The target was a DUF1876 domain-containing protein from Nocardiopsaceae.

Target sequence: MHTMKRWNIDILLSEESEGEYTRTWAEVGLASDDGSSLRGHGMARKHPADEDVPEIGDELAVSRALADLSRQLRQVAAEDISEHTGTPWRP

Starting minibinder sequence: GKIFRWYNFGEDADPNSDDPYERKAYEEYQTHLKLVSELRKKYPITASQFARFEGAALFAFAYSKPKSLEEAYKVIESVLLEVLAQ

Predicted structure:
């Protein structure tokens, strides 16, 4: 017997420029079957002296948001394992 | 030069850098860490809740661009309360 599940990650990017200051913001949402959700956050801030290449900010912000989501998910798993075994689990 | 430097709000910033922009980023990051630490002590919070709080707090702090320590504290506290309310 095989069980297949599909999870979805939604990514929201926002690019902000104010004078020489460019910031890219990323939020990534993971929704599970039981209605619980996790949200990762990431940012990239361009040095004011550097050329503005929006794709770099997008890539870095999203990468960091995904890393943040991954860290949160691993912590959830660690708590679930600990609850099941009755002992601490380190992720 | 055309050197690209992208920082995650100052986490990787060098406090001894010759670049005042980098030193300021470091100071902003340290300010947020102090507030997160203070708020963690004020509220009972699980490791999972803290993990959700950490990322959201830095993001909210950076996005709100607070004008005072009091404003920063309120922004970060609101994030923690939202996490606890789940």
């Amino acid at each position: 017997m095989h069980t297949m599940k599909r999870w979805n990650i939604d990514i929201l990017l926002s690019e902000e420029s104010e004078g020489e200051y460019t910031r890219t913001w990323a939020e990534v949402g993971l929704a599970s079957d039981d209605g619980s959700s996790l949200r990762g956050h990431g940012m990239a801030r361009k040095h004011p002296a550097d050329e503005d290449v929006p794709e770099i900010g997008d890539e870095l912000a999203v990468s960091r948001a995904l890393a943040d989501l991954s860290r949160q998910l691993r912590q959830v798993a660690a708590e679930d394992i600990s609850e099941h075994t009755g002992t601490p689990w380190r992720p | 030069g055309k050197i690209f430097r992208w920082y995650n709000f100052g986490e990787d910033a060098d406090p001894n850098s010759d670049d005042p922009y980098e030193r300021k980023a470091y100071e902003e990051y340290q300010t947020h860490l102090k507030l997160v630490s203070e708020l963690r002590k004020k509220y009972p919070i699980t490791a999972s809740q803290f993990a959700r709080f950490e990322g959201a707090a830095l993001f909210a702090f950076a996005y709100s661009k607070p004008k005072s320590l009091e404003e920063a504290y309120k922004v970060i506290e609101s994030v923690l309360l939202e996490v606890l309310a789940q």

All structures and binding outcomes described here came from computational prediction, and none was measured experimentally.

## Position 62: arginine

The first variant changed alanine 62 to arginine in the binder's second helix. The alanine lay against target Trp25 and Met43, and its backbone hydrogen-bonded to target Arg23. Predicted affinity fell sharply, and the starting design remained the incumbent. The arginine could not be placed with confidence, so its contacts were unknown. A long, positive side chain may have been too bulky here and repelled by target Arg23.

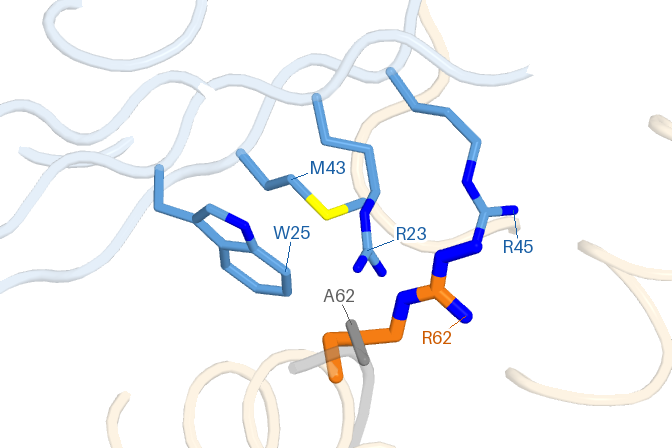
Alanine 62 to arginine near target Arg23, Trp25 and Met43, with the old side chain gray, the new one orange and target residues blue. In every panel, a dashed line is a polar contact in that particular model; the text follows the consensus of the predictions, so the two can differ.

## Position 59: leucine

In the same helix, phenylalanine 59, which rested on target Trp25, Glu27 and His41, was changed to leucine. The modelled interface deteriorated. Leucine still reached Trp25 and His41 but not Glu27, and binder Ala62 lost touch with Trp25. A flat aromatic ring probably covered these target strands better than a branched chain.

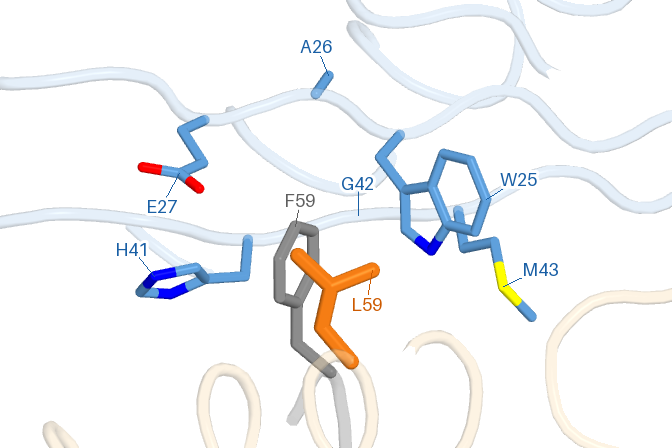
Phenylalanine 59 to leucine, with target Trp25, Glu27 and His41.

## Position 51: histidine

Alanine 51, also in the second helix, sat against target Gln72 and Gln75 and made a backbone hydrogen bond to target Arg71. Its replacement with histidine was predicted to be severely damaging. Only the Gln75 contact survived, suggesting that the ring prevented the close approach to the target helix that a methyl group allowed.

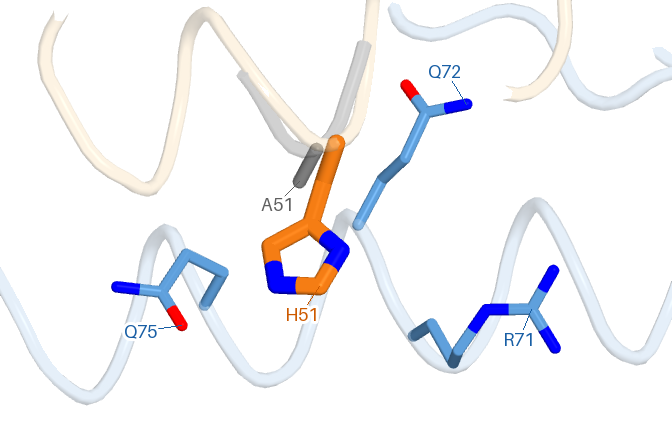
Alanine 51 to histidine, with target Arg71, Gln72 and Gln75.

## Position 19: glutamate

Changing aspartate 19 to glutamate lengthened a binder loop residue that touched and hydrogen-bonded to target His47. Computed binding went down. Glutamate kept the contact without the hydrogen bond. With the charge unchanged, the likely fault was a carboxylate held at an unsuitable distance.

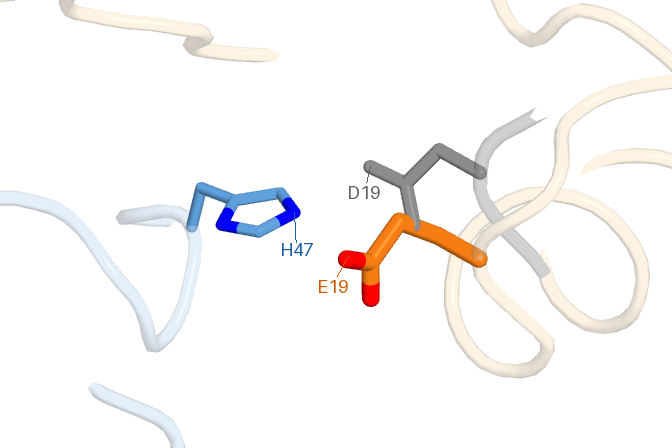
Aspartate 19 to glutamate, with target His47.

## Position 28: lysine

In the binder's first helix, glutamate 28 formed a salt bridge with target Arg45. Changing it to lysine was predicted to be tolerated, without displacing the incumbent. The bridge disappeared and the lysine lay near the similarly charged target Arg23, so this ion pair apparently contributed little.

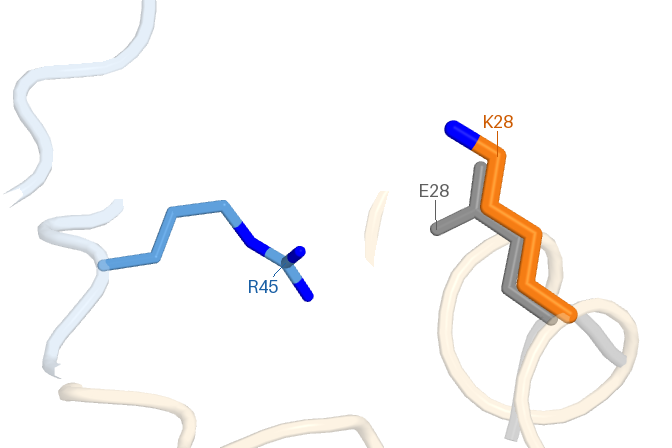
Glutamate 28 to lysine, with target Arg45.

## Position 55: arginine

The replacement of glycine 55 with arginine added a side chain where the second helix only grazed target His41, Asp68 and Arg71. The modelled interface improved, and this variant became the incumbent. Arginine settled against Asp68. Filling the space beside an acidic residue plausibly outweighed the nearby positive charge of Arg71.

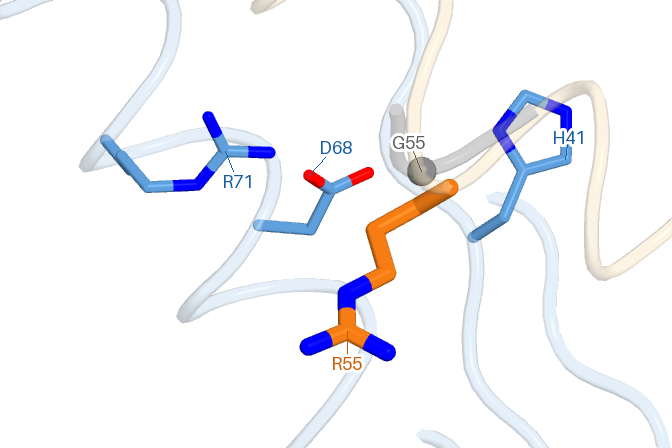
Glycine 55 to arginine, with target His41, Asp68 and Arg71.

## Position 25: leucine

Next, alanine 25, a first-helix residue in faint contact with target Arg45, was changed to leucine. Predicted affinity rose, and the leucine was carried forward alongside Arg55. Its own contact with Arg45 was marginal, but binder Arg5 gained a salt bridge to target Asp50 and binder Trp6 reached target Thr22. Other contacts were lost, and the benefit may have come indirectly, through adjustment of the binder's N-terminal loop.

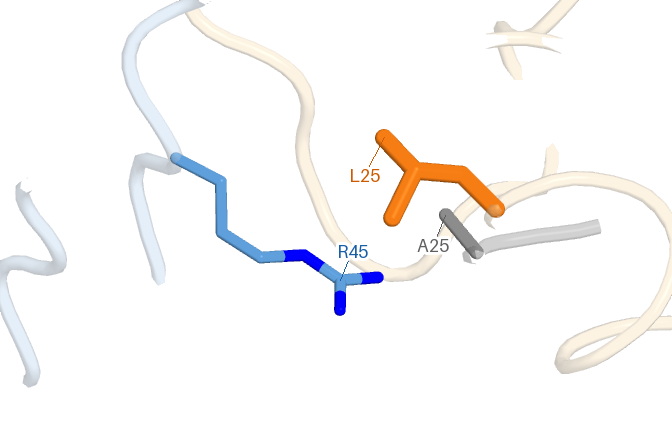
Alanine 25 to leucine, with target Arg45.

## Position 9: leucine

Within that loop, phenylalanine 9 was changed to leucine. The ring covered target Gly42 and Met43, while the backbone hydrogen-bonded to target Arg45. The variant was expected to be a much weaker binder than the incumbent. Leucine retained the hydrogen bond and Met43 but lost Gly42, and binder Phe4 parted from target Ile56. The ring may have both covered the strand and helped position the loop.

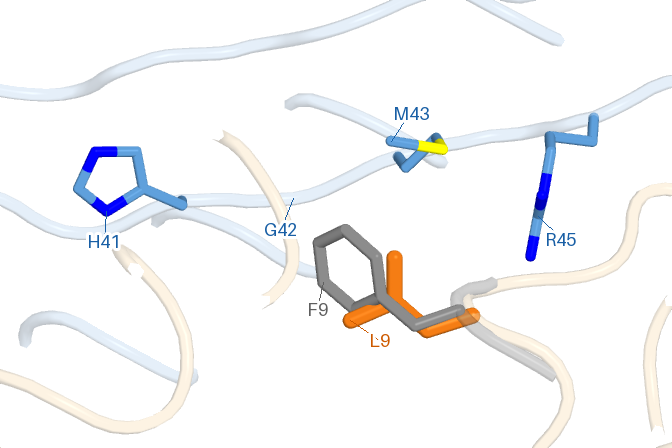
Phenylalanine 9 to leucine, with target Gly42, Met43 and Arg45.

## Position 21: methionine

The binder's tyrosine 21, in the first helix, lay against the target's Tyr21, His47 and Pro48. Changing it to methionine left computed binding essentially level, and the incumbent stayed. Methionine reached the same partners, so a flexible hydrophobic chain seemed able to stand in for the ring.

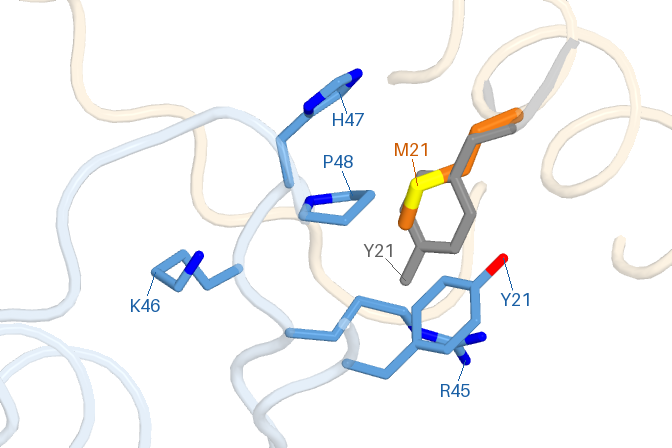
Binder tyrosine 21 to methionine, with target Tyr21, His47 and Pro48.

## Position 3: lysine

Isoleucine 3, in the N-terminal loop, scarcely met target Asp50 and was changed to lysine. This replacement was predicted to be advantageous and joined Leu25 and Arg55 in a new incumbent. Lysine only brushed target Asp50 and Glu51, although binder Tyr7 gained a backbone hydrogen bond to target Arg64. Direct contacts explained little, but longer-range attraction to the acidic target loop may have helped.

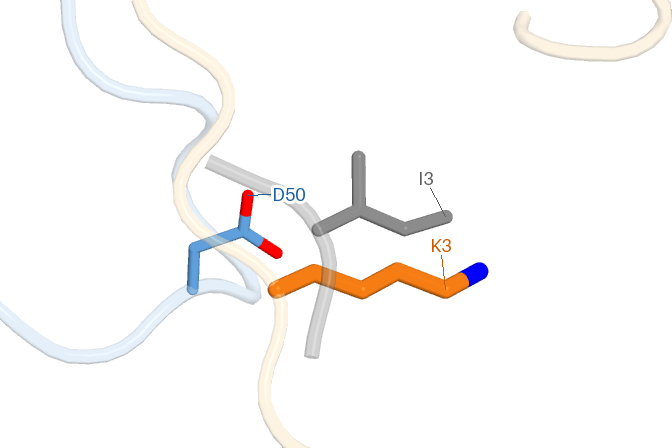
Isoleucine 3 to lysine, with target Asp50.

## Position 44: glycine

The change of proline 44 to glycine affected a binder loop residue with no persistent target contact. Predicted affinity hardly moved, and the incumbent was retained. Glycine likewise stayed clear of the target, which probably explained why the added flexibility mattered little.

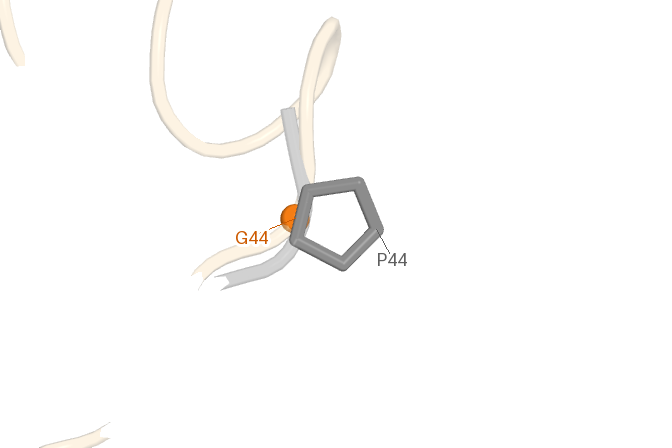
Proline 44 to glycine, with no target residue close enough to be drawn.

## Position 63: aspartate

In the second helix, tyrosine 63 leaned on target Trp25. When it was changed to aspartate, the modelled interface deteriorated. Aspartate formed a salt bridge with target Arg23, but lost Trp25 and approached the negative target Glu16. The new ion pair apparently could not compensate for the missing aromatic surface.

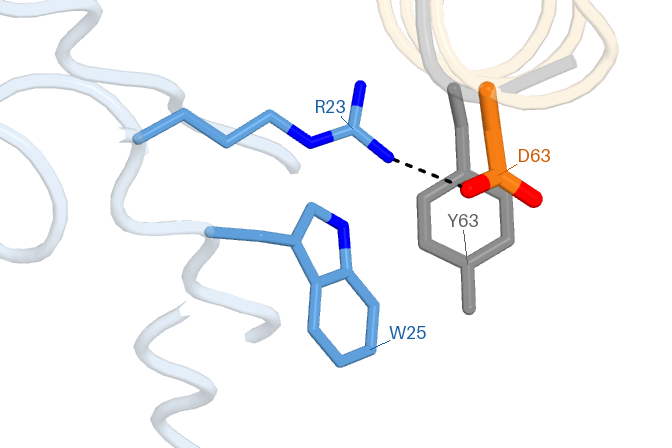
Tyrosine 63 to aspartate, with target Arg23 and Trp25.

## Position 59: alanine

Changing phenylalanine 59 to alanine removed a ring that now spanned target Trp25, Glu27, His41 and Gly42. Computed binding went down. Alanine touched only His41, and binder Ala62 again lost Trp25. Together with the leucine variant, this suggested that the site needed broad coverage that smaller aliphatic groups could not supply.

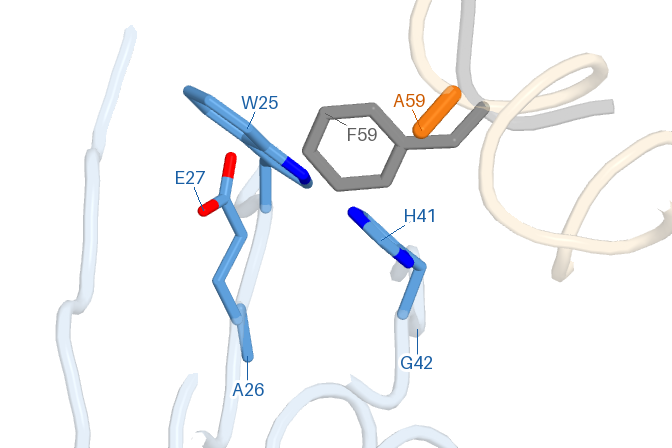
Phenylalanine 59 to alanine, with target Trp25, Glu27, His41 and Gly42.

## Position 5: serine

Arginine 5, in the N-terminal loop, was changed to serine. It had contacted and hydrogen-bonded to target His47 and Asp50, also forming a salt bridge with the latter. The replacement was predicted to be damaging. Only the hydrogen bonding between its backbone and that of His47 remained, implying that arginine's reach and charge added to what the main chain provided.

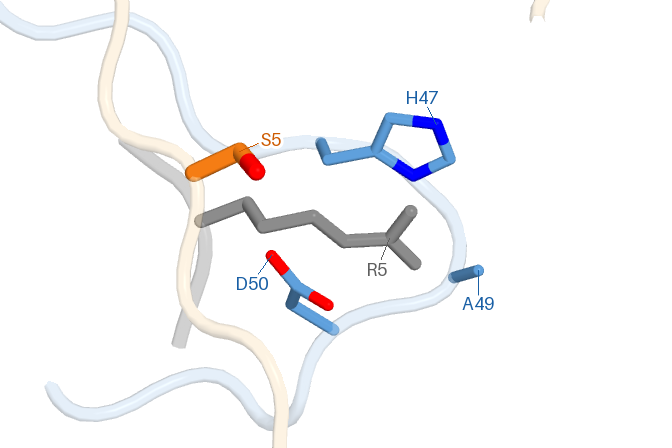
Arginine 5 to serine, with target His47 and Asp50.

## Position 8: leucine

Further along the loop, asparagine 8 touched target Arg64 and made a backbone hydrogen bond to target Arg45. Changing it to leucine made predicted affinity fall steeply. Leucine still met Arg64, but the bond to Arg45 vanished, as did that between binder Tyr7 and Arg64. Asparagine may have supported a loop shape that kept the backbone aligned with these partners.

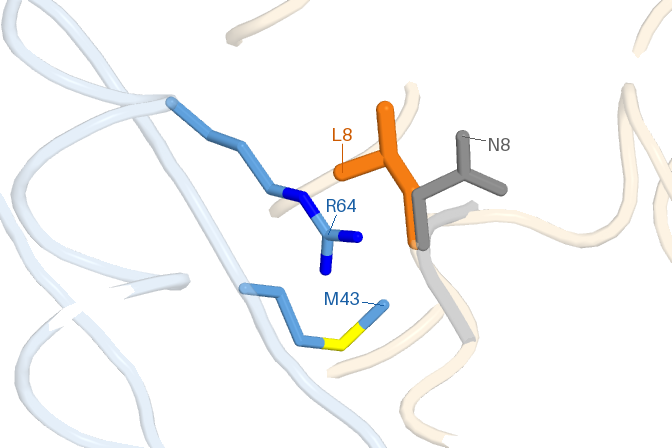
Asparagine 8 to leucine, with target Met43 and Arg64.

## Position 63: valine

The replacement of tyrosine 63 with valine put a smaller hydrophobic group where the ring had met target Trp25. This variant was expected to be a weaker binder. Valine maintained that contact, but binder Ala62 lost Trp25 and binder Phe59 lost target Gly42. As with aspartate, removing the ring seemed to unsettle this part of the helix.

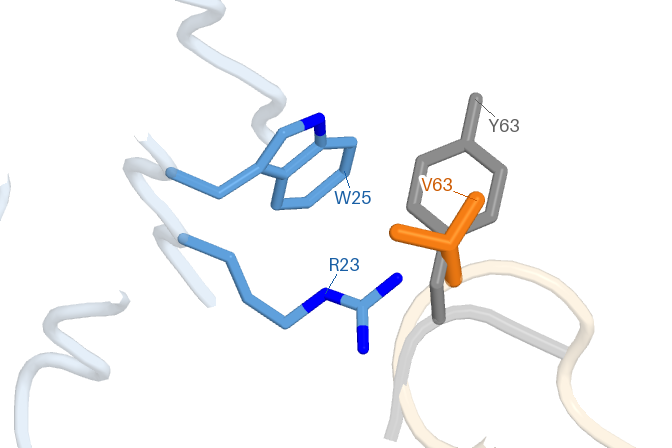
Tyrosine 63 to valine, with target Arg23 and Trp25.

## Position 55: proline

Arginine 55, lying against target Asp68 and close to target Arg71, was changed to proline. The modelled interface deteriorated markedly. Proline touched target Gln72 instead of Asp68, while binder Ala51 lost Gln72. Besides removing the long cationic chain, proline probably distorted the helix, since it lacks a backbone amide hydrogen.

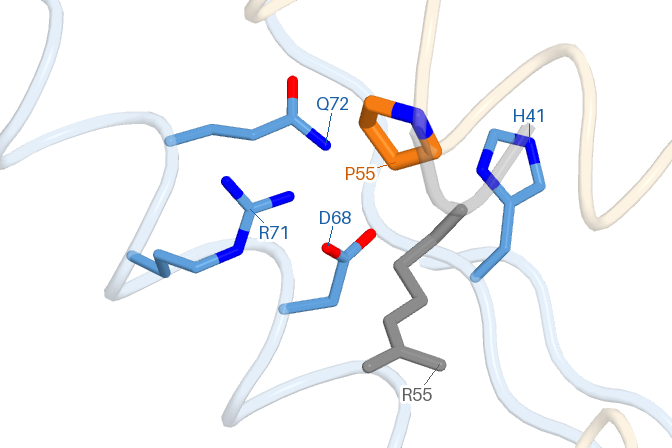
Arginine 55 to proline, with target Asp68, Arg71 and Gln72.

## Position 55: glycine

Changing arginine 55 to glycine restored the starting residue, removing the side chain that rested on target Asp68. Computed binding dropped far below that of the incumbent. Glycine made only glancing contact with target His41, Asp68 and Arg71, and binder Ala56 lost His41. The arginine therefore appeared to matter even with Lys3 and Leu25 present.

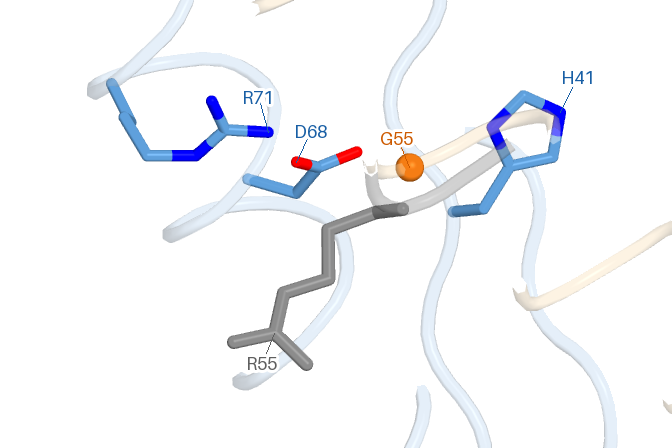
Arginine 55 to glycine, with target His41, Asp68 and Arg71.

## What the predictions favored

The best design combined isoleucine 3 to lysine, alanine 25 to leucine and glycine 55 to arginine. Its interface was confidently modelled, and its predicted affinity was far above that of the starting design.

Final sequence: GKKFRWYNFGEDADPNSDDPYERKLYEEYQTHLKLVSELRKKYPITASQFARFERAALFAFAYSKPKSLEEAYKVIESVLLEVLAQ

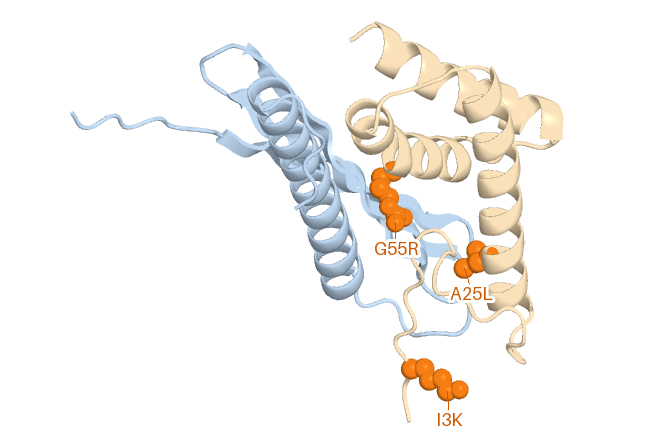
The final complex, with the target pale blue, the binder pale orange and side chains that differ from the start as orange spheres.

Against the target's strands, the predictions favored aromatic rings at binder positions 9, 59 and 63, covering target Met43, His41 and Trp25. They favored arginine at binder positions 5 and 55, facing target Asp50 and Asp68, along with lysine at 3 and leucine at 25. Binder Asn8 and Asp19 were best kept for their hydrogen bonding to target Arg45 and His47. Binder Trp6 made extensive contacts, including target Ile56 and Leu60, but was never varied. The replacements tried at binder positions 21, 28 and 44 made little difference.

The changes to avoid, according to these predictions, were bulky side chains in place of binder Ala51 or Ala62, smaller residues in place of the rings at 9, 59 and 63, and proline or glycine at 55.